# Redesigning a minibinder against a Microbulbifer HEAT repeat protein

The starting design is a helical minibinder of 94 residues, modelled against a HEAT repeat domain-containing protein from Microbulbifer, possibly a single domain of it.

Target sequence: MKDPQFDTWIDWLNSSNWRTFEDGFQCLMQSIDQHVEFIVPLMLKEESPDMRAKYIELIGYASGKKYIPLLADELKSTHRDVRAWAYVMLHDKEFVEAKAIVASFELEHPNEDFLVG

Starting binder sequence: NDEDLEEIIYLFKKIMATTDPDEIAELIERFQDVVLRVLSGEDDPEAFIKRLFHVLEIVGPLFDPEERKELLKELRHMLLRIASFIIKQKEEQQ

In silico complex, binder last:
């Protein structure tokens, strides 16, 4: 069930003020399992690589492995920001499915450095 | 610029050493403010973040990283998010 403030938090993601943006991001992140089903359609139709990457990070916090294939699809993006965040979120997952995807990506893209330890 | 990096490292060490959630939240806000200020003045914010991650990887293991593993992950994501935010703002000013 969607929180009454969900649309407001999504709007805050467009702010040019860091605190407003981060407040919206944190609220969405802390309620991600409640809201991920509403965020996925927003991500899929987002044409701005920057905003699409923000949705990708949020989706990456969802529990379980349901969205791993979705993140794997975004590794194929022509936009570095999108590939970077899909990689970061997959890299941090403890599921063998995500580890396999990350290993394949690293072999195919040995020169991409997304600052993940 | 050395003073800015030292302040960032100092705040990182305090965050990693502190267990009180309210204190951690306050320290994270200060950490964000300092990083935002520093990156806004950087010609190459991505290069600065790469150097910062390298330093934090050296310091981080000193704080029992298994117990702080999720906090470290959260801070890394936050730093990348700040960097993306600042880079976009700089691009919009051109």

The binder's helix 4 lies across the target, from E94 and D92 past Y61 and W85 to W18 and F21. Helix 2 meets target W18 and R19, while helix 3 reaches target R80, D113 and L115.

All structures and binding changes here come from computation, not measurement. Each candidate is built on the best design so far, the incumbent, and compared with it. Substitutions always refer to the binder, and because they come in groups, explanations are inferences.

## Q32Y + D33K + E74I + I82M

Q: Binder Q32 hydrogen-bonds to target W18 and R19, D33 pairs with that arginine, and I82 rests on the tryptophan; E74 has no lasting contact. How would this candidate be expected to fare?

A: Likely far worse than the incumbent. Binder M82 keeps its tryptophan contact, but Y32 and K33 disengage. Lysine probably suits the positive target R19 poorly.

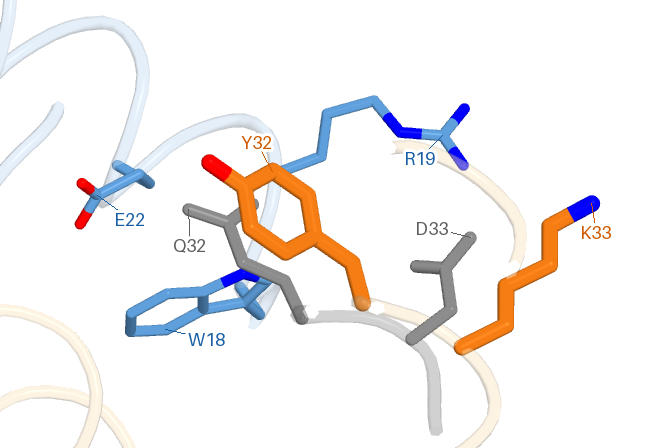
Q32Y + D33K near target W18, R19 and E22, with old side chains gray, new ones orange and target residues blue. The close-ups each come from a single predicted structure, whose polar contacts are dashed; a bond that most other predictions lack is treated as absent in the text.

## D33I + E57S + K73Q + R81N

Q: Binder D33 pairs with target R19, binder E57 grazes target G117, and binder K73 meets target D92. Binder R81 lies against target W18, F21 and F25, forming salt bridges with target E22 and E57. Do these substitutions raise predicted binding?

A: They don't; they lower it sharply, and the complex cannot be modelled reliably. Asparagine at 81 may lack both the reach and the charge for that site.

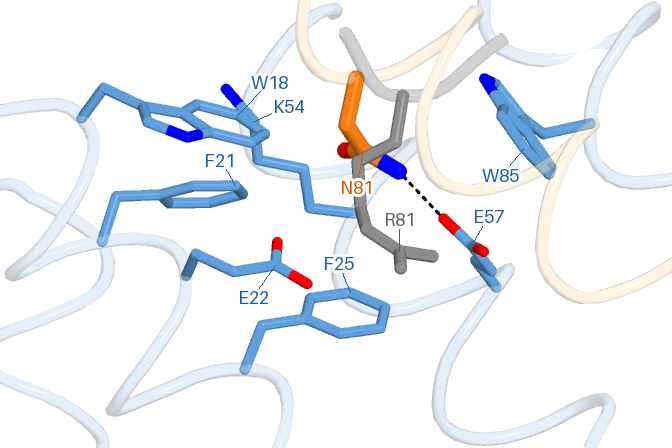
R81N among target W18, F21, E22, F25 and E57.

## E29Y + K50R + H77R + E91R

Q: Binder E29 brushes target R19, K50 meets target D113 and L115, and H77 hydrogen-bonds to target Y61 and D92; binder E91 has no steady partner. What is the expected affinity change?

A: An increase, and this candidate becomes the incumbent. Binder R77 keeps the hydrogen bond to target Y61, forms a salt bridge with target D92 and spreads onto target W85 and V88. Binder R91 pairs with target D81, Y29 settles against target R19, and R50 keeps the lysine's partners. Better charge matching and packing plausibly both contribute.

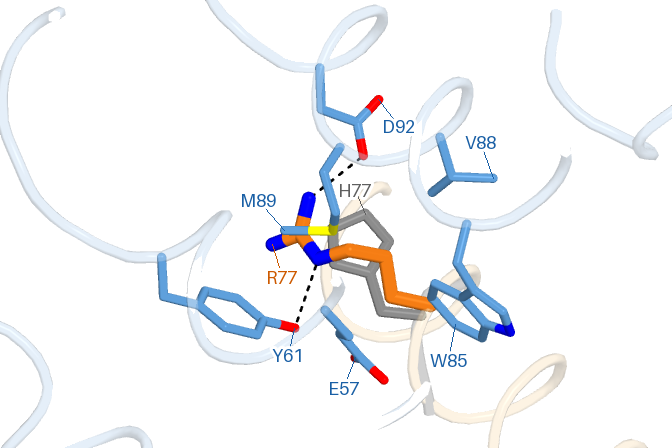
H77R beside target Y61, W85, V88, M89 and D92.

## D33E + R77I + L80N + R81M

Q: Binder D33, R77 and R81 form salt bridges with target R19, D92 and the E22/E57 pair respectively, while binder L80 touches target W85 and L115. How does this candidate compare in modelled binding?

A: It is predicted to bind far worse. All those salt bridges vanish. Binder N80 keeps its neighbours, I77 makes only glancing contact, and M81 still lies against aromatic rings, suggesting that nonpolar contact cannot replace the charges.

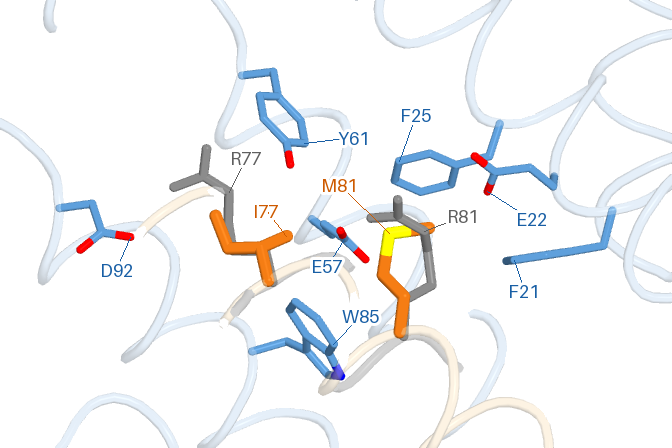
R81M + R77I near target F21, E22, E57, Y61 and D92.

## E46Q + R81P + K88R + R91M

Q: Binder E46 pairs with target R80, R81 with target E22 and E57, and R91 with target D81. Binder K88 sits against target D50. Are these substitutions tolerated without loss of predicted affinity?

A: No, much of it is lost, and the placement becomes uncertain. Several charged partners go, and proline at 81 may also distort helix 4.

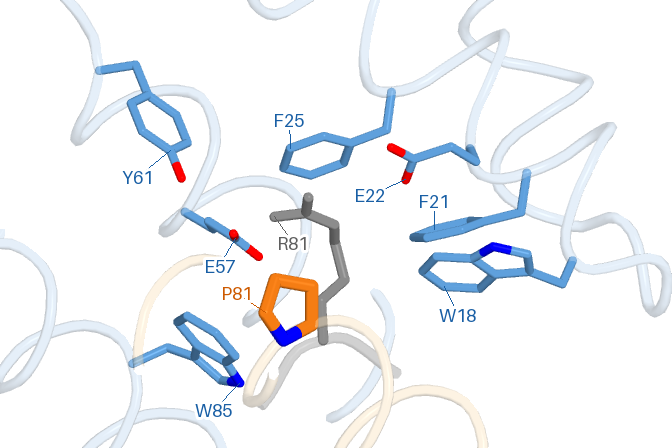
R81P among target W18, F21, E22, F25 and E57.

## I49M + K73Y + I82W + F85V

Q: Binder I49 skims target L115, K73 meets target D92 and E94, I82 touches target W18, and F85 covers target S16, N17, W18 and F21. How would this candidate be expected to fare?

A: Likely far worse. Binder M49 loses contact, Y73 lies against target H91 and D92, and W82 trades target W18 for a hydrogen bond to target E22. Binder V85 reaches only target F21, so it is probably too small to cover the patch.

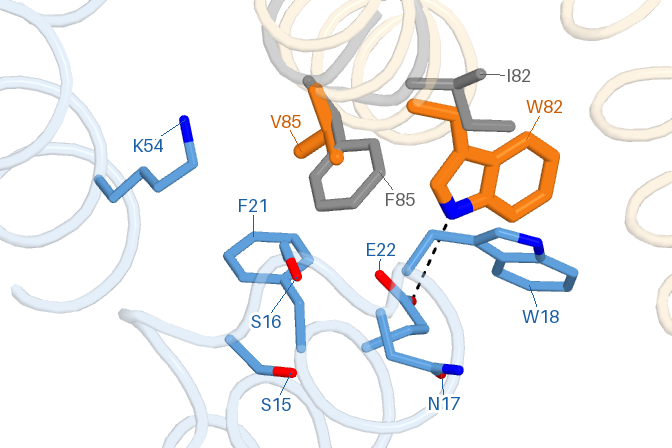
F85V + I82W near target S16, N17, W18, F21 and E22.

## D33W + F53V + K73Y + R81W

Q: Binder D33 pairs with target R19, F53 rests on target L115, K73 meets target D92 and E94, and R81 occupies the aromatic site by target E22 and E57. Does this set raise predicted binding?

A: It doesn't; binding is predicted to drop steeply, with no dependable arrangement. Tryptophans at 33 and 81 add bulk but cannot form salt bridges, a plausible cost.

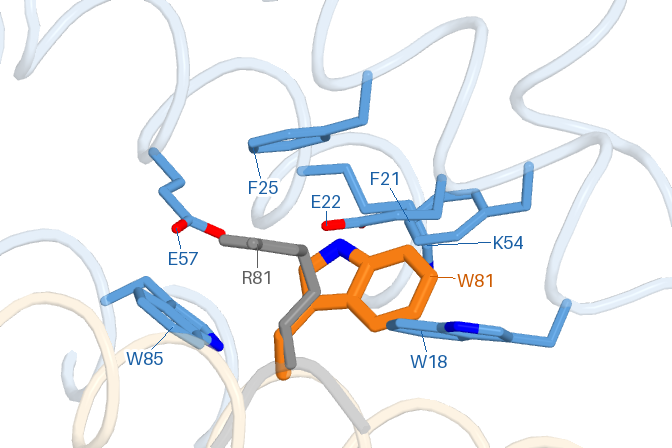
R81W, overlaid on the earlier design's pose, near target W18, F21, E22, F25 and E57.

## L36D + F53E + K69S + F85L

Q: Binder L36 touches target W18, F53 touches target L115, K69 pairs with target E94, and F85 spans target S16 to W18 plus F21. What affinity change is expected?

A: A large decrease. Binder D36 gains a salt bridge to target R19 and a hydrogen bond to target W18, but E53 and S69 disengage. Binder L85 keeps the aromatic contacts while losing the loop residues. The lost coverage appears to outweigh the polar gains.

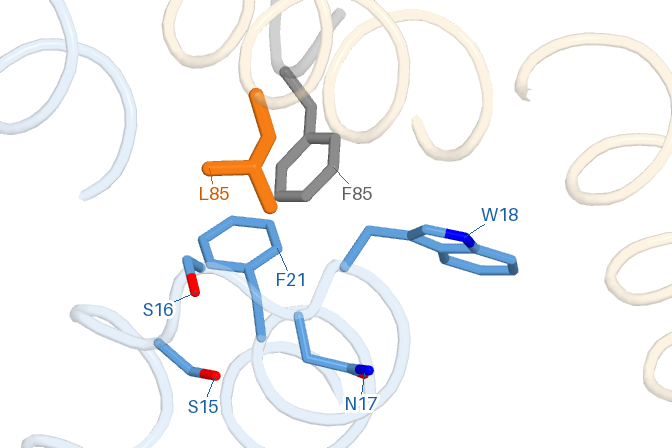
F85L beside target S16, N17, W18 and F21.

## I49E + E57Y + F85D + R91A

Q: Binder I49 and E57 lightly touch target L115 and G117 respectively. Binder F85 covers target W18 and F21, and R91 pairs with target D81. How does modelled binding compare with the incumbent's?

A: It is predicted to be far weaker, and no trustworthy complex emerges. Aspartate at 85 would put a small, charged group against aromatic rings, a likely mismatch.

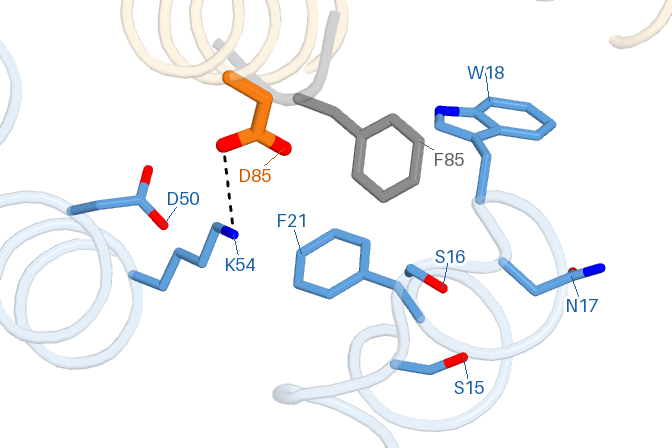
F85D near target W18, F21, D50 and K54.

## Q32Y + R50H + R77L + I82H

Q: Binder Q32 hydrogen-bonds to target W18, R19 and E22. Binder R50 pairs with target D113, R77 engages target Y61 and D92, and I82 touches target W18. Is predicted affinity preserved?

A: No, it falls greatly. Binder Y32 and H82 each hydrogen-bond to target W18, but H50 hardly reaches target D113 and L77 retains only target W85. Losing the arginines' reach and charge probably matters.

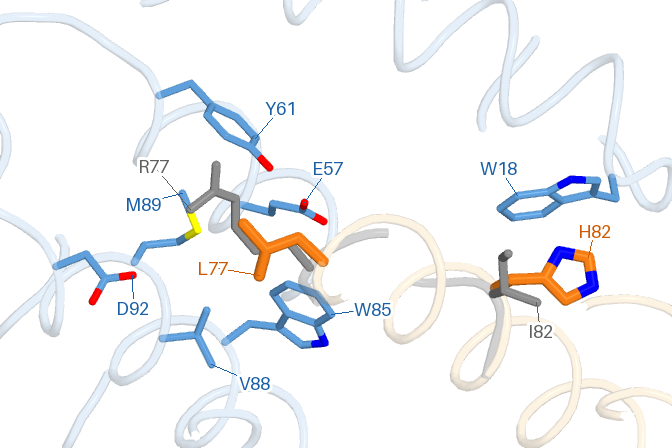
R77L + I82H near target W18, Y61, W85 and D92.

## E46R + F53M + R81Y + K88Y

Q: Binder E46 pairs with target R80, F53 touches target L115, R81 bridges target E22 and E57, and K88 rests against target D50. How would this candidate be expected to fare?

A: Likely far worse. Binder M53 and Y88 keep those neighbours, while R46 pairs with target D81 but sits near the like-charged target R80. Binder Y81 retains aromatic packing and hydrogen-bonds to target E22, apparently a poor exchange for the salt bridges.

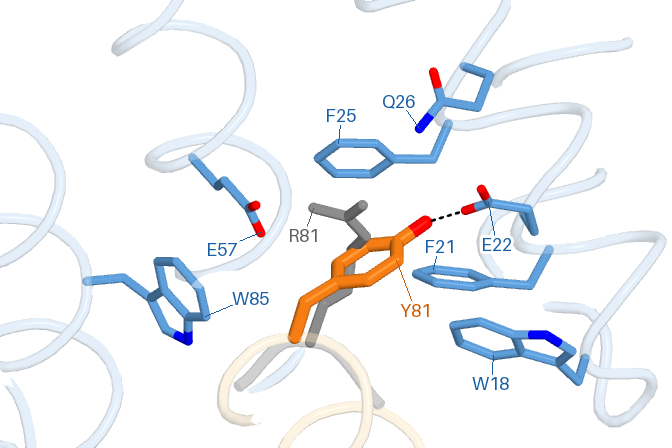
R81Y among target W18, F21, E22, F25 and E57.

## L36V + E46V + K73Y + F85Y

Q: Binder L36 touches target W18, E46 pairs with target R80, K73 meets target D92 and E94, and F85 covers target W18, F21 and the adjoining loop. Do these substitutions raise predicted binding?

A: They don't; it stays about level, and the incumbent remains. Binder V36 keeps its contact, V46 touches target V116, and Y73 stays against target D92. Binder Y85 preserves the ring packing and hydrogen-bonds to the target backbone from S15 to W18, perhaps offsetting the salt bridges lost at 46 and 73.

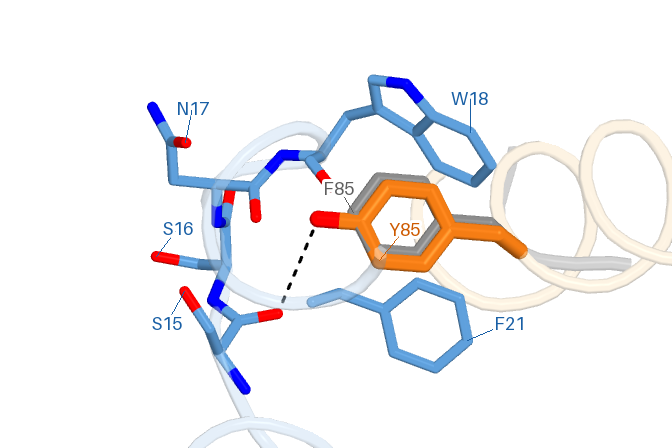
F85Y beside target S15, S16, N17, W18 and F21.

## Y29R + D33E + F85I + Q89E

Q: Binder Y29 and D33 engage target R19, F85 covers target S16 to W18 plus F21, and Q89 hydrogen-bonds to the backbone of target S16. What is the expected affinity change?

A: A decrease. Binder R29 and E89 make only faint contact, and E33 loses the salt bridge despite keeping its charge, suggesting that length matters. Binder I85 holds the target's rings but not its loop.

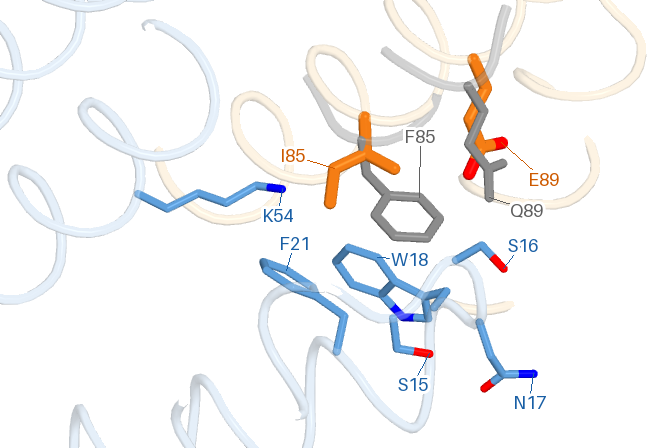
F85I + Q89E near target S16, N17, W18 and F21.

## G60A + M78L + A83L + K88E

Q: Binder G60, M78 and A83 have no lasting target contact. Binder K88 sits against target D50 and near target K54. How does this candidate compare in modelled binding?

A: It is predicted to bind better and becomes the incumbent. Binder E88 forms a salt bridge with target K54, plausibly relieving a repulsion, though it now neighbours the like-charged target D50. Binder L78 reaches target W18 and L83 grazes target L115. Binder A60 stays off the interface but might steady its helix.

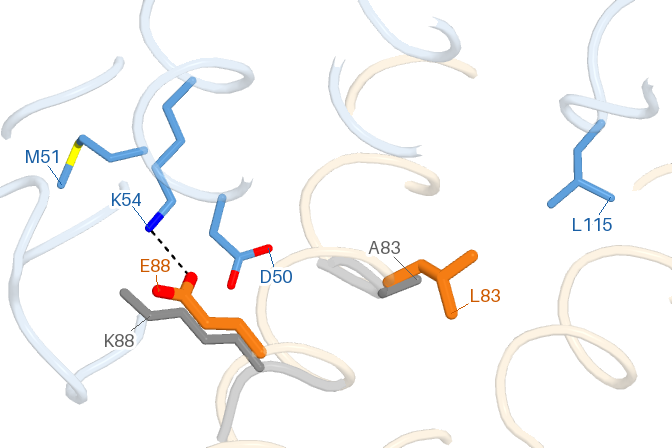
K88E + A83L near target D50, M51, K54 and L115.

## F53I + K73A + R77L + F85I

Q: Binder F53 touches target L115, K73 meets target D92 and E94, R77 engages target Y61 and D92, and F85 covers target W18 and F21. Is this set tolerated without loss of predicted affinity?

A: No, the predicted loss is large, and the binder's position is unresolved. Removing rings and positive charges together probably weakens much of the interface at once.

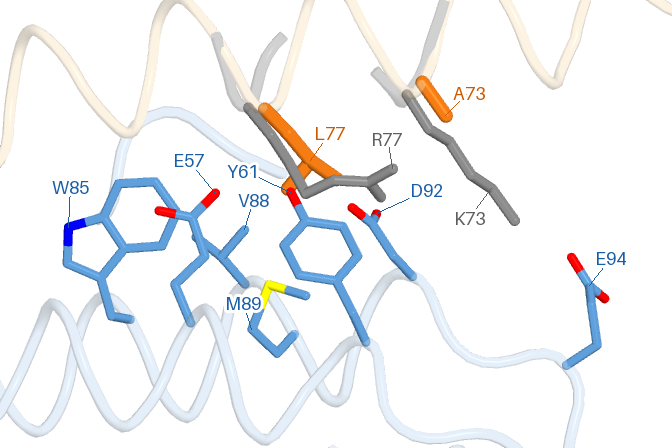
R77L + K73A, overlaid on the earlier design's pose, near target Y61, D92 and E94.

## I49L + R77F + F85P + E88R

Q: Binder I49 skims target L115, R77 engages target Y61 and D92, F85 covers target W18 and F21, and E88 pairs with target K54. How would this candidate be expected to fare?

A: Likely far worse. Binder L49 changes little, and R88 pairs with target D50 instead. Binder F77 packs broadly but loses the arginine's polar bonds, while P85 leaves the aromatic patch and may bend the helix. Either could explain the drop.

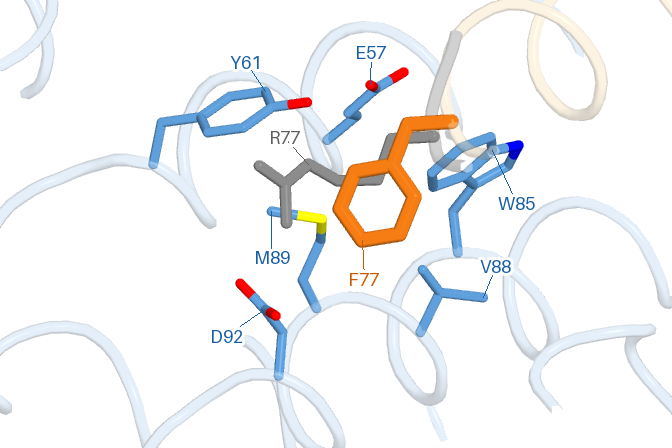
R77F beside target Y61, W85, V88, M89 and D92.

## Y29R + R77K + R81Y + R91E

Q: Binder Y29 hydrogen-bonds to target R19, R77 engages target Y61 and D92, R81 bridges target E22 and E57, and R91 pairs with target D50 and D81. Does this set raise predicted binding?

A: It doesn't; it lowers it greatly. Binder R29 disengages, Y81 forms no salt bridges, and E91 faces the like-charged target D50. Binder K77 still pairs with target D92 but loses target Y61 and M89, hinting that arginine offers more than charge.

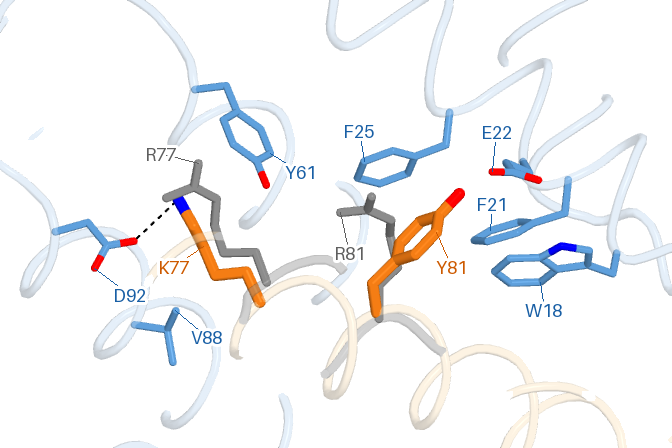
R81Y + R77K near target W18, F21, E22, Y61 and D92.

## E46D + R50H + F53R + I82G

Q: Binder E46 pairs with target R80, R50 with target D113, and R50 and F53 both touch target L115. Binder I82 rests on target W18. What affinity change is expected?

A: A large decrease. Binder D46 and H50 lose their partners, although R53 takes over target D113 and L115. Glycine at 82 scarcely meets the target's tryptophan and may also loosen helix 4.

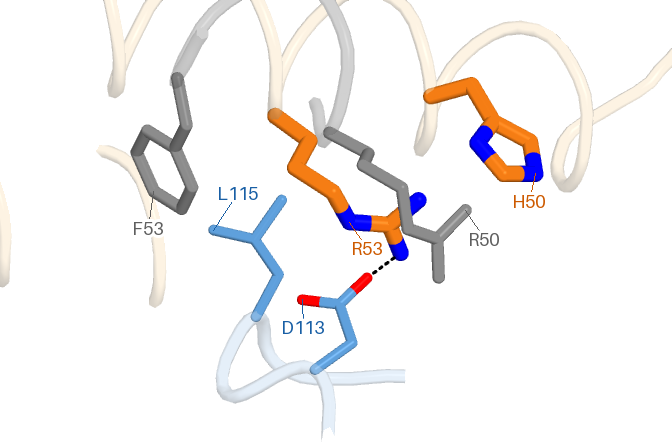
F53R + R50H near target D113 and L115, with the old binder overlaid on the new pose.

## Y29H + D33E + L80G + R81E

Q: Binder Y29 and D33 engage target R19, L80 lies against target W85, V88 and L115, and R81 bridges target E22 and E57. How does modelled binding compare with the incumbent's?

A: It is predicted to be far weaker, with no reliable fit. Glutamate at 81 would face the target's glutamates, and glycine at 80 removes a nonpolar side chain; both are likely costs.

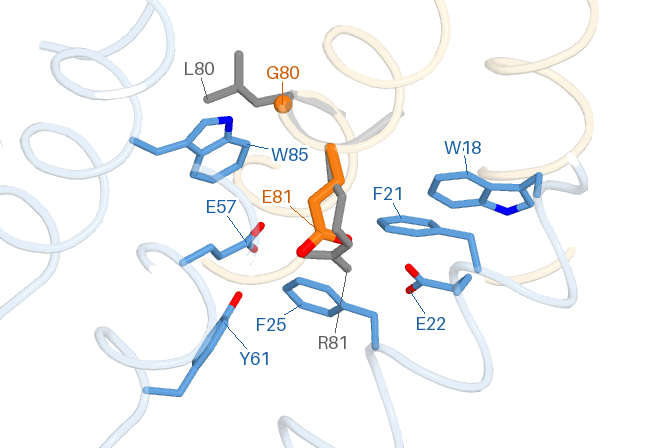
R81E + L80G, overlaid on the earlier design's pose, near target F21, E22, E57 and W85.

## What this target wants from a binder

The best design carries E29Y + K50R + H77R + E91R and G60A + M78L + A83L + K88E. It is predicted to bind better than the start, with a confidently modelled interface.

Final binder sequence: NDEDLEEIIYLFKKIMATTDPDEIAELIYRFQDVVLRVLSGEDDPEAFIRRLFHVLEIVAPLFDPEERKELLKELRRLLLRILSFIIEQKREQQ

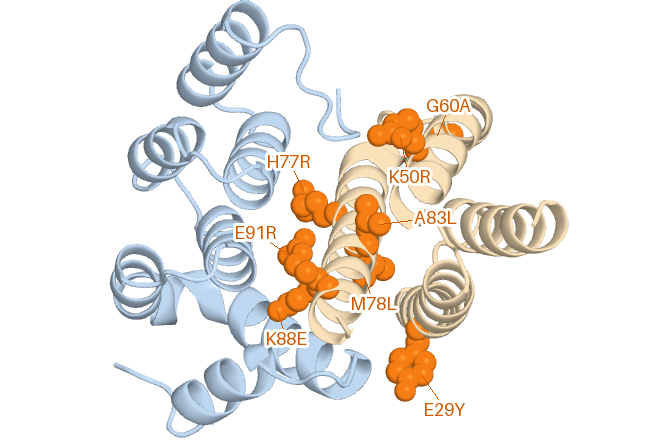
The final complex, with the target pale blue, the binder pale orange and side chains that differ from the start as orange spheres.

The predictions favor an interface carried by helix 4. Arginine at binder position 81 combines aromatic packing with salt bridges to target E22 and E57, and arginine at 77 links target Y61 and D92. Position 85 appears to need an aromatic ring, phenylalanine or tyrosine, over target W18, F21 and the adjoining loop. Nonpolar side chains at binder 78, 80 and 82 fill in against target W18 and W85.

Around this core, the predictions favor binder Y29, Q32 and D33 by target R19, binder R50 and F53 by target D113 and L115, binder E88 by target K54, and binder R91 by target D50 and D81. Binder positions 36, 46 and 73 seem more forgiving, at least alongside Y85.

The predictions argue against replacing arginine at 77 or 81, shrinking 85, changing aspartate 33, or putting proline or glycine into the contact face of helix 4. Since no substitution is tested alone, these preferences remain patterns across candidates.